Designing a nanobody against endoribonuclease YoeB

The target is endoribonuclease YoeB from Oribacterium sinus.

Target sequence: MYELKFTKQASKDYKKALQSNLKDIFEKILDELEQNPYQPPTEKLLGYPIPTFSKRVNIKHRIVYNVDNENNVVKILSMWSHYETI

Starting nanobody, numbered sequentially along its chain: QVQLVESGGGLVQAGGSLRLSCGASGTTFQFEDMGWYRQASGKQRELVASIDSDGSTQYADSVKGRFTISRDNAKNTVYLQMNSLKPEDTAVYYCKAHRLENLRLKKYWGQGTQVTVSS

The predicted pose of the binder on its target:
């Protein structure tokens, strides 16, 4: 089991997610990250100093996170993309 | 230790009403979100209704117009008024609450209460 930790930006995104019609999807993905942040599908993002991943919510939104295996922490960096099609 | 306790479940005939309550004990803090999920036999748990600390609500399409969620922040309690009940509403109903504590997500689940709607 991993503990979820949020950046300040991600905590703002989370409030938006809770108030959206996508709340159920976001909650399911967060539960999945607590169990296994490596479970497919997930995309590893290049260019980060620590292992960083993206899980797709829909055509608009992604959850971007990194994994600290030594402390069993998944840090959510963002979850409400401003990009229209990523 | 934080505990969520559901009450108000039972057997009711179709067209009837029930009111579920879920009280939180072991804490004085207010949750960012509280809500109700249900799990029918052989099915995955699904969201029924939720309400945040600002009173913003969400409902599953299958219950809109029939169910009403409300909360009493002073008592750390959430309620689900279920009207016009149908046999397909039969399930175990779970209370859920969550809060960010120092940017860490903490989730709490109740043990569930059975709702059975007979035709």
């Amino acid at each position: 089991m991993y503990e979820l930790k949020f950046t300040k930006q991600a905590s703002k995104d989370y409030k938006k997610a809770l108030q959206s019609n996508l709340k159920d999807i976001f909650e399911k993905i967060l539960d999945e990250l607590e169990q296994n942040p490596y479970q497919p599908p997930t995309e590893k993002l290049l260019g980060y100093p620590i292992p960083t991943f993206s899980k797709r919510v829909n055509i608009k939104h992604r959850i971007v996170y990194n994994v600290d295996n030594e402390n069993n922490v998944v840090k959510i960096l963002s979850m409400w993309s401003h990009y229209e099609t990523i | 230790q934080v505990q969520l306790v559901e009450s108000g479940g039972g057997l009711v005939q179709a067209g009837g009403s029930l009111r579920l309550s879920c009280g939180a004990s072991g804490t004085t803090f207010q949750f960012e979100d509280m809500g109700w999920y249900r799990q029918a036999s052989g099915k995955q748990r699904e969201l029924v209704a939720s309400i945040d600390s600002d009173g913003s609500t969400q409902y599953a399409d299958s219950v809109k117009g029939r169910f009403t969620i409300s909360r009493d922040n002073a008592k750390n309690t959430v309620y689900l008024q279920m009207n016009s009940l149908k046999p397909e509403d039969t399930a175990v109903y779970y209370c859920k609450a969550h809060r960010l504590e120092n940017l860490r997500l903490k989730k709490y689940w109740g043990q569930g209460t059975q709702v059975t709607v007979s035709s």

None of these nanobodies has been made or tested, so every structure and outcome is computed rather than measured.

1. Can you tell whether binding gets worse or better with S50F, in the nanobody's CDR2? Result: Worse, the prediction says. Ser50 hydrogen bonds to the target's Lys23, whereas the phenylalanine mutant cannot be placed reliably on the target. Losing the hydroxyl may matter, as may forcing a large ring into the space of a small side chain. The starting design remains the current lead.

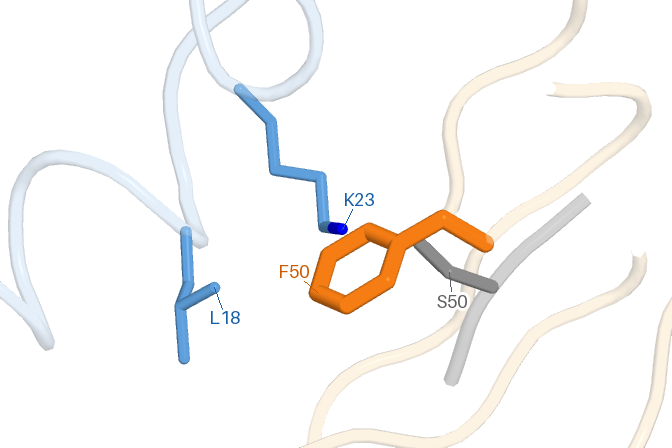
S50F beside target Leu18 and Lys23, with the old side chain in gray, the new one in orange and target residues in blue. Throughout, dashed lines are the polar contacts of just the one model drawn; the text goes by what most predictions agree on, which may be fewer bonds.

2. Does L103I, in CDR3, undermine what the current lead already does well? Result: Yes, it is predicted to undermine binding. Leu103 makes a backbone-to-backbone hydrogen bond with target Phe6 and rests against both Phe6 and Lys8. With isoleucine, no dependable binding arrangement emerges. The two side chains are the same size, but isoleucine branches closer to the backbone, which may disturb that pairing.

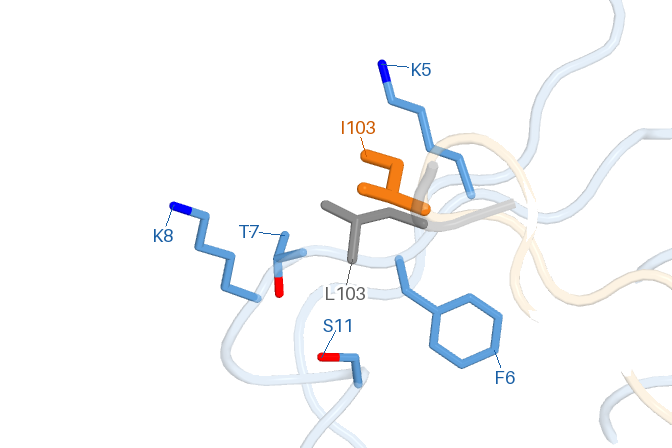
L103I overlaid on the earlier design's pose, with target Lys5, Phe6, Thr7, Lys8 and Ser11.

3. Does R104I, in CDR3, favour or disfavour binding? Result: It favours binding in the prediction. Arg104 forms a salt bridge with target Glu3, but also holds its positive charge near target Lys5. Isoleucine gives up the salt bridge and still lies against Glu3. Relief from repulsion plausibly outweighs the lost attraction on this strand of mixed charge. R104I is carried forward.

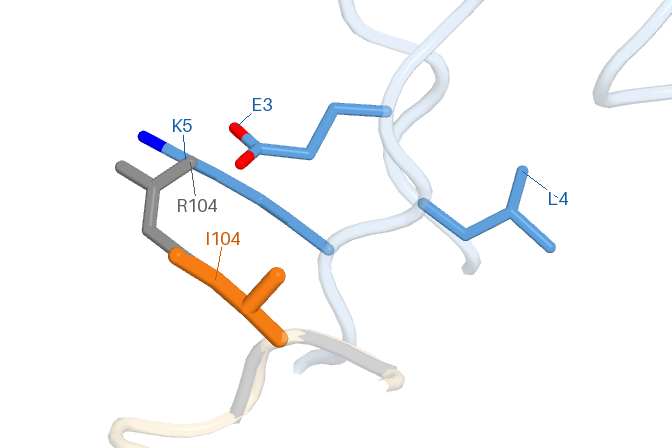
R104I alongside target Glu3, Leu4 and Lys5.

4. Judge the S50L mutant, in CDR2: does binding drop? Result: Yes, predicted binding drops steeply. Leucine cannot reproduce the hydrogen bond from Ser50 to target Lys23, and the modelled complex becomes uncertain. An aromatic and an aliphatic replacement have now both lost ground, suggesting that this position needs something small, polar or both. Ser50 stays.

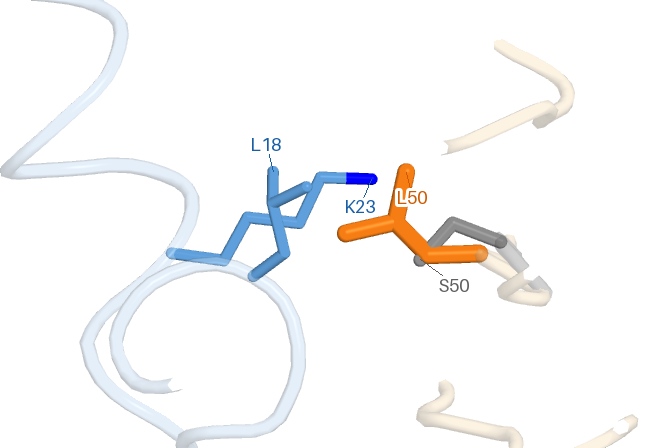
S50L superimposed on the earlier design's pose, near target Leu18 and Lys23.

5. Should K96R, in CDR3, be considered a downgrade from the current lead? Result: No, it is computed to be essentially a lateral move. In the current lead, Lys96 only grazes Glu27 on a target helix, while the longer arginine forms a salt bridge with it. The contacts do not explain why this brings no clear gain, and Lys96 is kept.

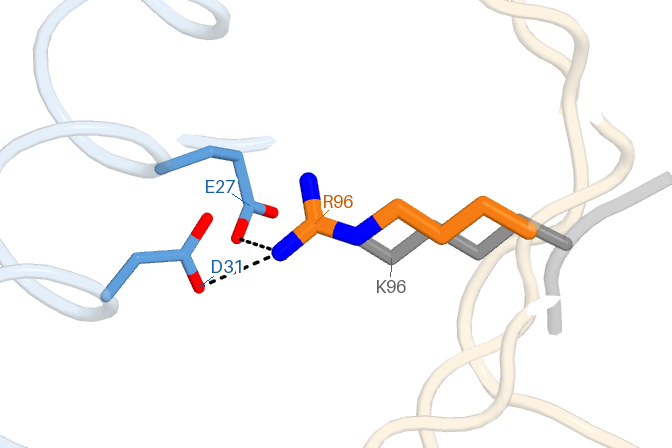
K96R with target Glu27 and Asp31.

6. Would you expect binding to get worse or better with H98L, in CDR3? Result: Better, according to the prediction. His98 sits against target Tyr14 and hydrogen bonds to it, while leucine makes only glancing contact with target Tyr14, Leu18 and Glu27. The contacts alone do not account for the gain. One possibility is that leucine is easier to shield from water beside the target's nonpolar side chains. H98L joins R104I in the current lead.

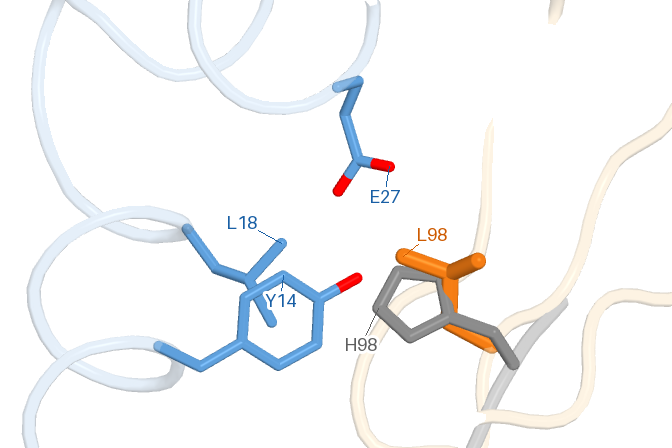
H98L near target Tyr14, Leu18 and Glu27.

7. Does D54Y, in CDR2, undermine the current lead? Result: Yes, it weakens predicted binding. Asp54 hydrogen bonds to target Gln19, which tyrosine scarcely reaches. A carboxylate is a good partner for a glutamine amide, and the ring seems to offer little in exchange in this setting. Asp54 is retained.

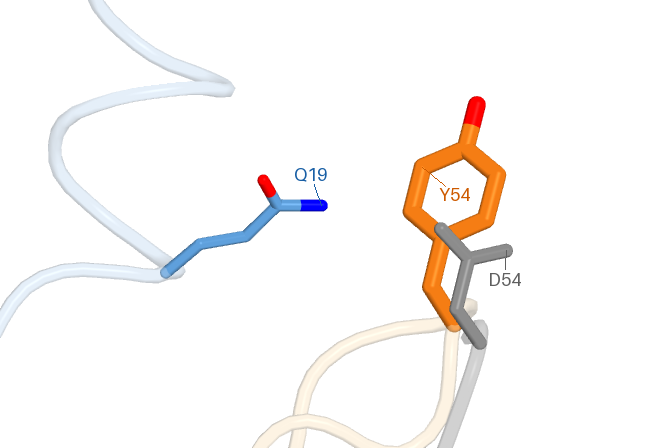
D54Y next to target Gln19.

8. Consider L103V, in CDR3: does it favour or disfavour binding? Result: It strongly disfavours binding in the model. Leu103 meets target Phe6 through both packing and a main-chain hydrogen bond, but the valine mutant has no trustworthy position on the target. Valine shares isoleucine's early branch and is shorter, so it may fit poorly beside the paired backbones while also losing reach. The change is discarded.

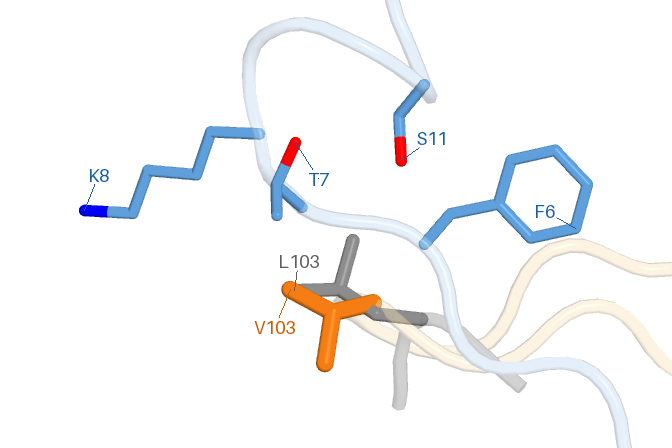
L103V with target Phe6, Thr7, Lys8 and Ser11.

9. Judge L103R, at the same position: does binding drop? Result: Yes, it is predicted to drop sharply. Where leucine lies against target Phe6 and pairs with its backbone, arginine leaves the binding mode unresolved. A positive charge near target Lys8 could contribute, but the uncharged replacements also fare badly, so the common explanation is probably a need for leucine's particular shape. Leu103 stays.

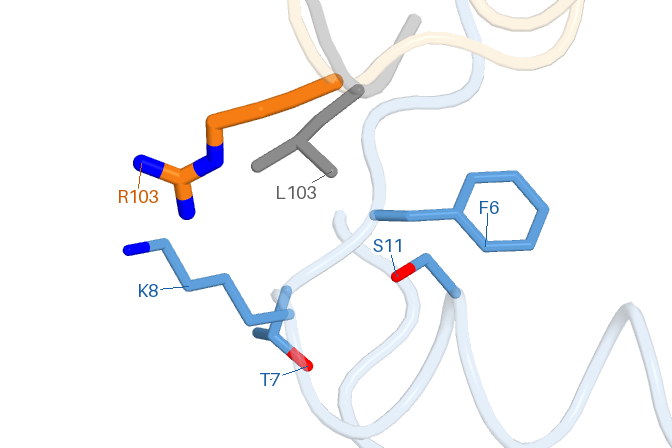
L103R laid over the earlier design's pose, with target Phe6, Thr7, Lys8 and Ser11.

10. Would you call S56V, in CDR2, a downgrade from the current lead? Result: No, it is a large predicted upgrade. Ser56 only brushes target Gln19, whereas valine settles against it. Nearby, binder Asp52 gains packing with Gln19 and binder Gln58 hydrogen bonds to its backbone, while binder Leu98 now meets target Tyr14. Target Lys23 loses its hydrogen bond with binder Ser50 and its packing with Gln58. A closer fit around Gln19, helped by valine's methyl groups, appears to more than repay those losses. S56V is carried forward.

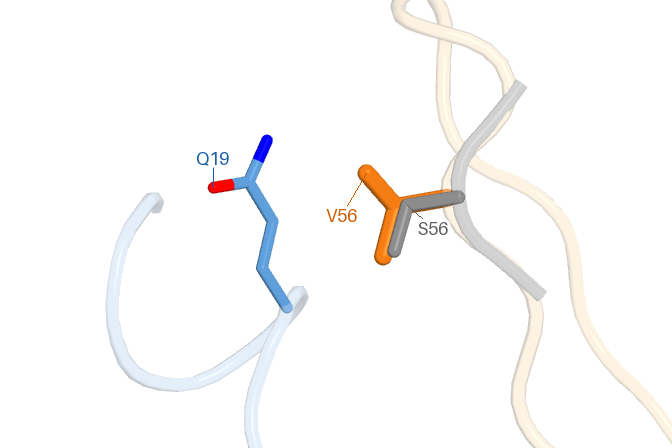
S56V beside target Gln19.

11. With Val56 in place, does binding get worse or better with D54Y? Result: Worse, by the computed comparison. Asp54 now has a salt bridge to target Lys15 as well as a hydrogen bond to Gln19. Tyrosine loses both and hardly touches Gln19, and binder Asp52 stops packing there too. Binder Ser50 regains its bond to target Lys23 and binder Leu103 meets target Lys8, but these apparently cannot make up for the missing carboxylate. The current lead is unchanged.

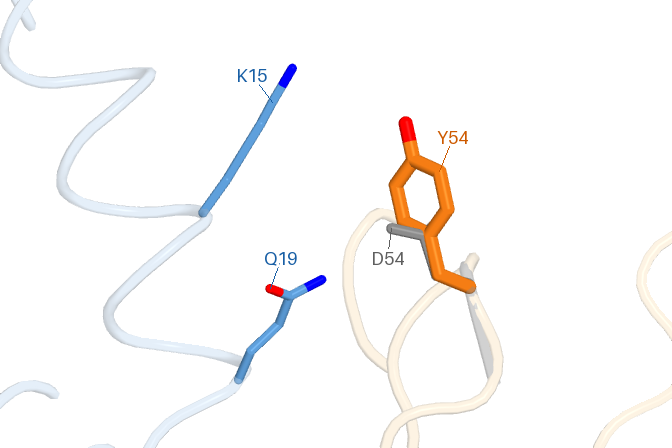
D54Y with target Lys15 and Gln19.

12. Does D52S, in CDR2, undermine what the current lead does well? Result: Yes, the predicted damage is severe. Asp52 lies against target Gln19 and hydrogen bonds to it, while serine merely skims target Leu18. The salt bridge from binder Asp54 to target Lys15 also disappears, as does the bond from binder Gln58 to the Gln19 backbone. Gains elsewhere, including binder Glu32 against target Leu18, do not compensate. Asp52 seems to help position the whole loop in this design, and it stays.

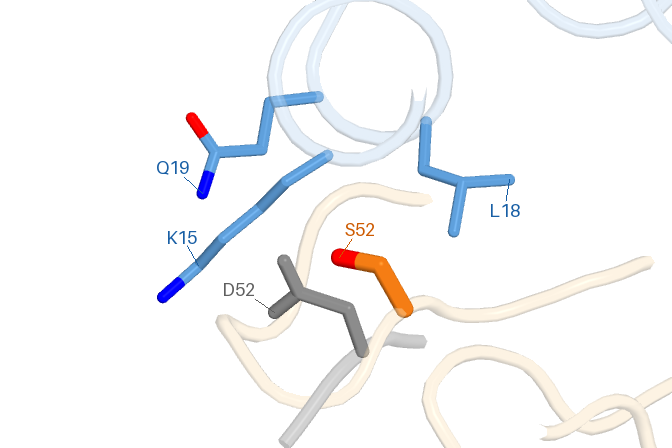
D52S near target Lys15, Leu18 and Gln19.

13. Does L100Y, in CDR3, favour or disfavour binding? Result: It is expected to disfavour binding heavily. Leu100 nestles among target Phe6, Ser11 and Tyr14, where a strand lies beside a helix. The tyrosine mutant yields no convincing complex, perhaps because its long, rigid ring and polar tip do not fit a recess that suits leucine. Leu100 is kept.

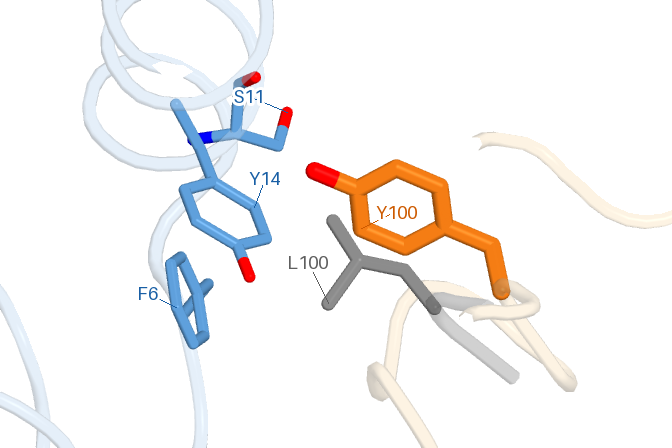
L100Y overlaid on the earlier design's pose, among target Phe6, Ser11 and Tyr14.

14. Judge the V56L mutant, in CDR2: does binding drop? Result: Yes, modelled binding drops. Both side chains rest on target Gln19, but with leucine, binder Asp52 no longer packs there. Binder Gln58 also moves its hydrogen bond from the backbone of target Gln19 to that of Leu18, and leans on target Lys23. Valine outperforms both the smaller serine and the larger leucine, suggesting that a compact nonpolar group best fits this spot. Val56 remains.

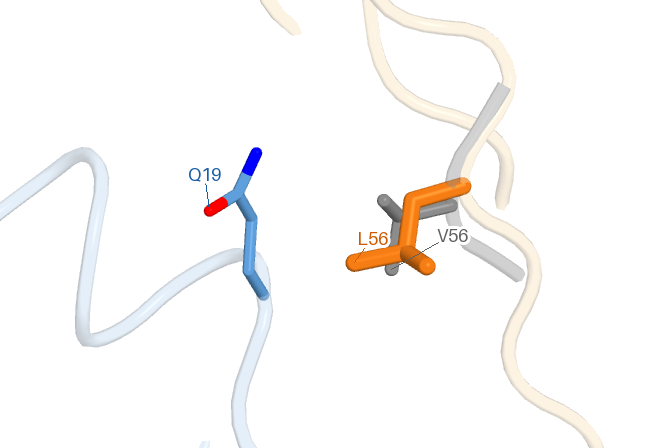
V56L next to target Gln19.

15. Should D33Y, in CDR1, count as a downgrade from the current lead? Result: No, it is a predicted upgrade. Asp33 touches target Leu18 and forms a salt bridge with Lys23. Tyrosine spreads across target Leu18, Lys23 and Glu27 and hydrogen bonds to Asp24. New hydrogen bonds also link binder Glu32 to target Tyr14 and the binder's framework Tyr37 to target Glu27. CDR2 gives up some contacts, including the Asp52 hydrogen bond to target Gln19 and the Asp54 salt bridge to target Lys15. Broader coverage of the helix, with less negative charge near its acidic residues, may explain the net gain. D33Y enters the current lead.

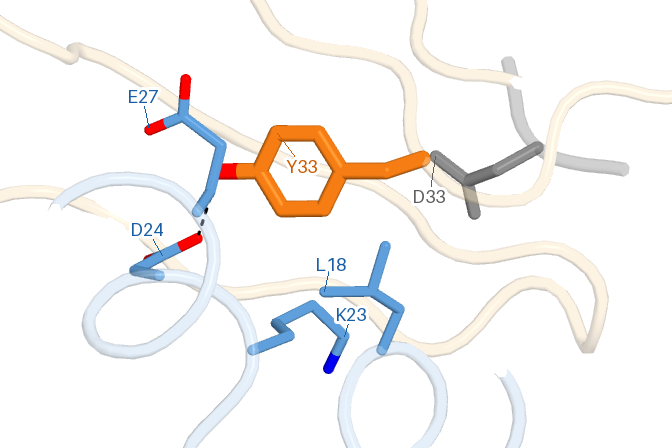
D33Y with target Leu18, Lys23, Asp24 and Glu27.

16. Can you tell whether binding gets worse or better with Q58K, in CDR2? Result: Far worse, the prediction indicates. Gln58 now lies against target Asn21, Lys23 and Asp24, and hydrogen bonds to Asp24. With lysine, the nanobody's placement becomes doubtful. Although lysine could in principle pair with Asp24, it may be repelled by Lys23, whereas a neutral amide can sit beside either charge. Gln58 stays.

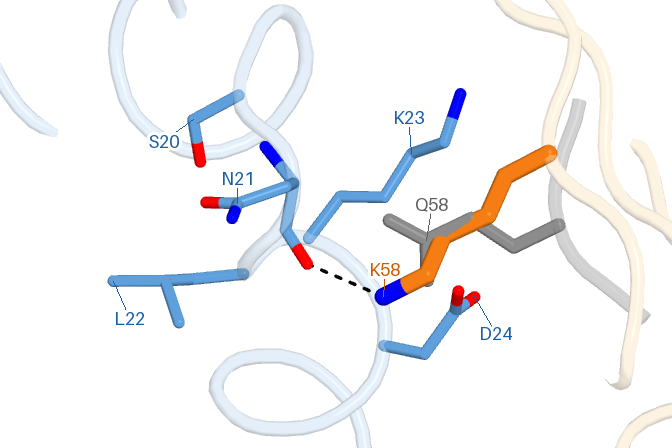
Q58K beside target Ser20, Asn21, Leu22, Lys23 and Asp24.

17. With Tyr33 in place, does D52S undermine the current lead? Result: No, it is predicted to keep pace. Asp52 now contacts target Gln19 and forms a salt bridge with Lys23. Serine keeps only packing against Lys23, but binder Ser50 and the backbone of Val56 gain hydrogen bonds to that lysine. These may offset the losses, which include binder Tyr33's contact with target Leu18 and binder Gln58's bond to target Asp24. Unlike in mutant 12, Asp52 has no hydrogen bond to Gln19 to lose, which may be why the change is tolerated. It is not adopted.

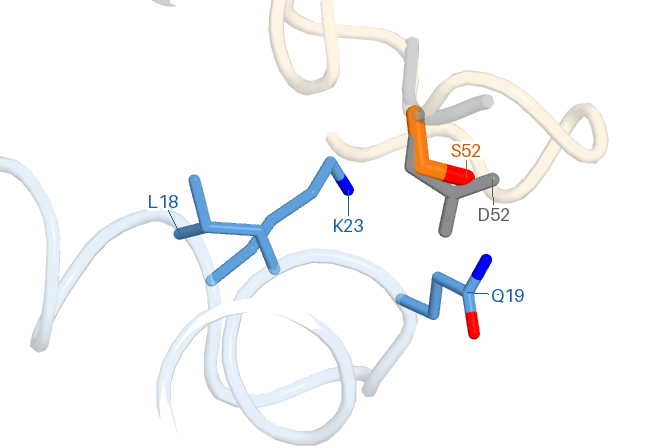
D52S with target Leu18, Gln19 and Lys23.

18. In this same background, does D54Y favour or disfavour binding? Result: It does neither, as computed. Asp54 now has only marginal contact with target Gln19. Tyrosine lies against that residue, and binder Gln58 gains a hydrogen bond to target Lys23. The penalty seen in mutants 7 and 11 probably vanishes because the aspartate no longer has polar bonds to the target to give up. Asp54 is kept.

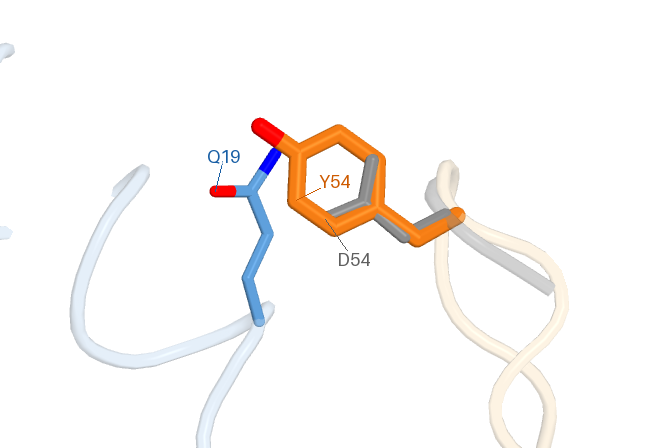
D54Y alongside target Gln19.

The best design overall carries D33Y, S56V, H98L and R104I. It has a confidently modelled interface and is predicted to bind far better than the starting nanobody.

Final sequence: QVQLVESGGGLVQAGGSLRLSCGASGTTFQFEYMGWYRQASGKQRELVASIDSDGVTQYADSVKGRFTISRDNAKNTVYLQMNSLKPEDTAVYYCKALRLENLILKKYWGQGTQVTVSS

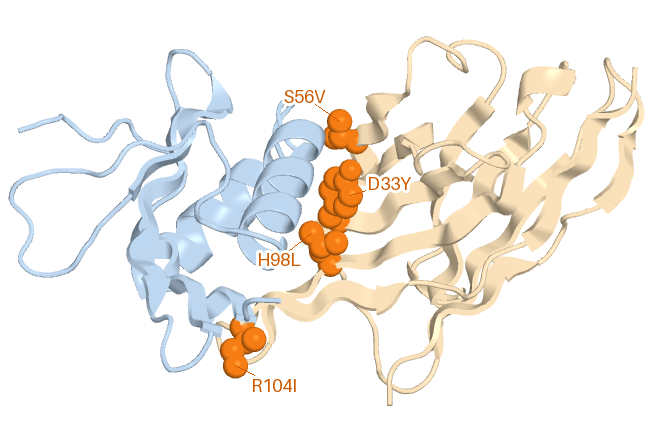
The whole final complex, with the target in pale blue, the nanobody in pale orange and the side chains that differ from the start as orange spheres.

Against this target, the predictions favour a CDR3 that pairs with the YoeB strand, with the backbones of binder Leu103 and Leu105 bonded to target Phe6 and Leu4. Leucine is preferred at 103 over isoleucine, valine and arginine, and at 100 over tyrosine. Nonpolar side chains suit binder positions 98 and 104, the latter facing the opposite charges of target Glu3 and Lys5. Binder Lys96 and Lys107 supply positive partners for the target's acidic Glu27, Asp31 and Glu34, although positions 105 and 107 are never varied here.

Around the target's stretch from Leu18 to Glu27, the predictions favour a binder with a broad, hydrogen-bonding tyrosine at 33, a small polar serine at 50, a compact valine at 56 and a neutral glutamine at 58. They disfavour bulky nonpolar groups at 50, leucine at 56 and lysine at 58. The aspartates at 52 and 54 appear worth keeping whenever they hydrogen bond to target Gln19. Once Tyr33 is present, serine at 52 or tyrosine at 54 is tolerated, but neither brings a predicted gain.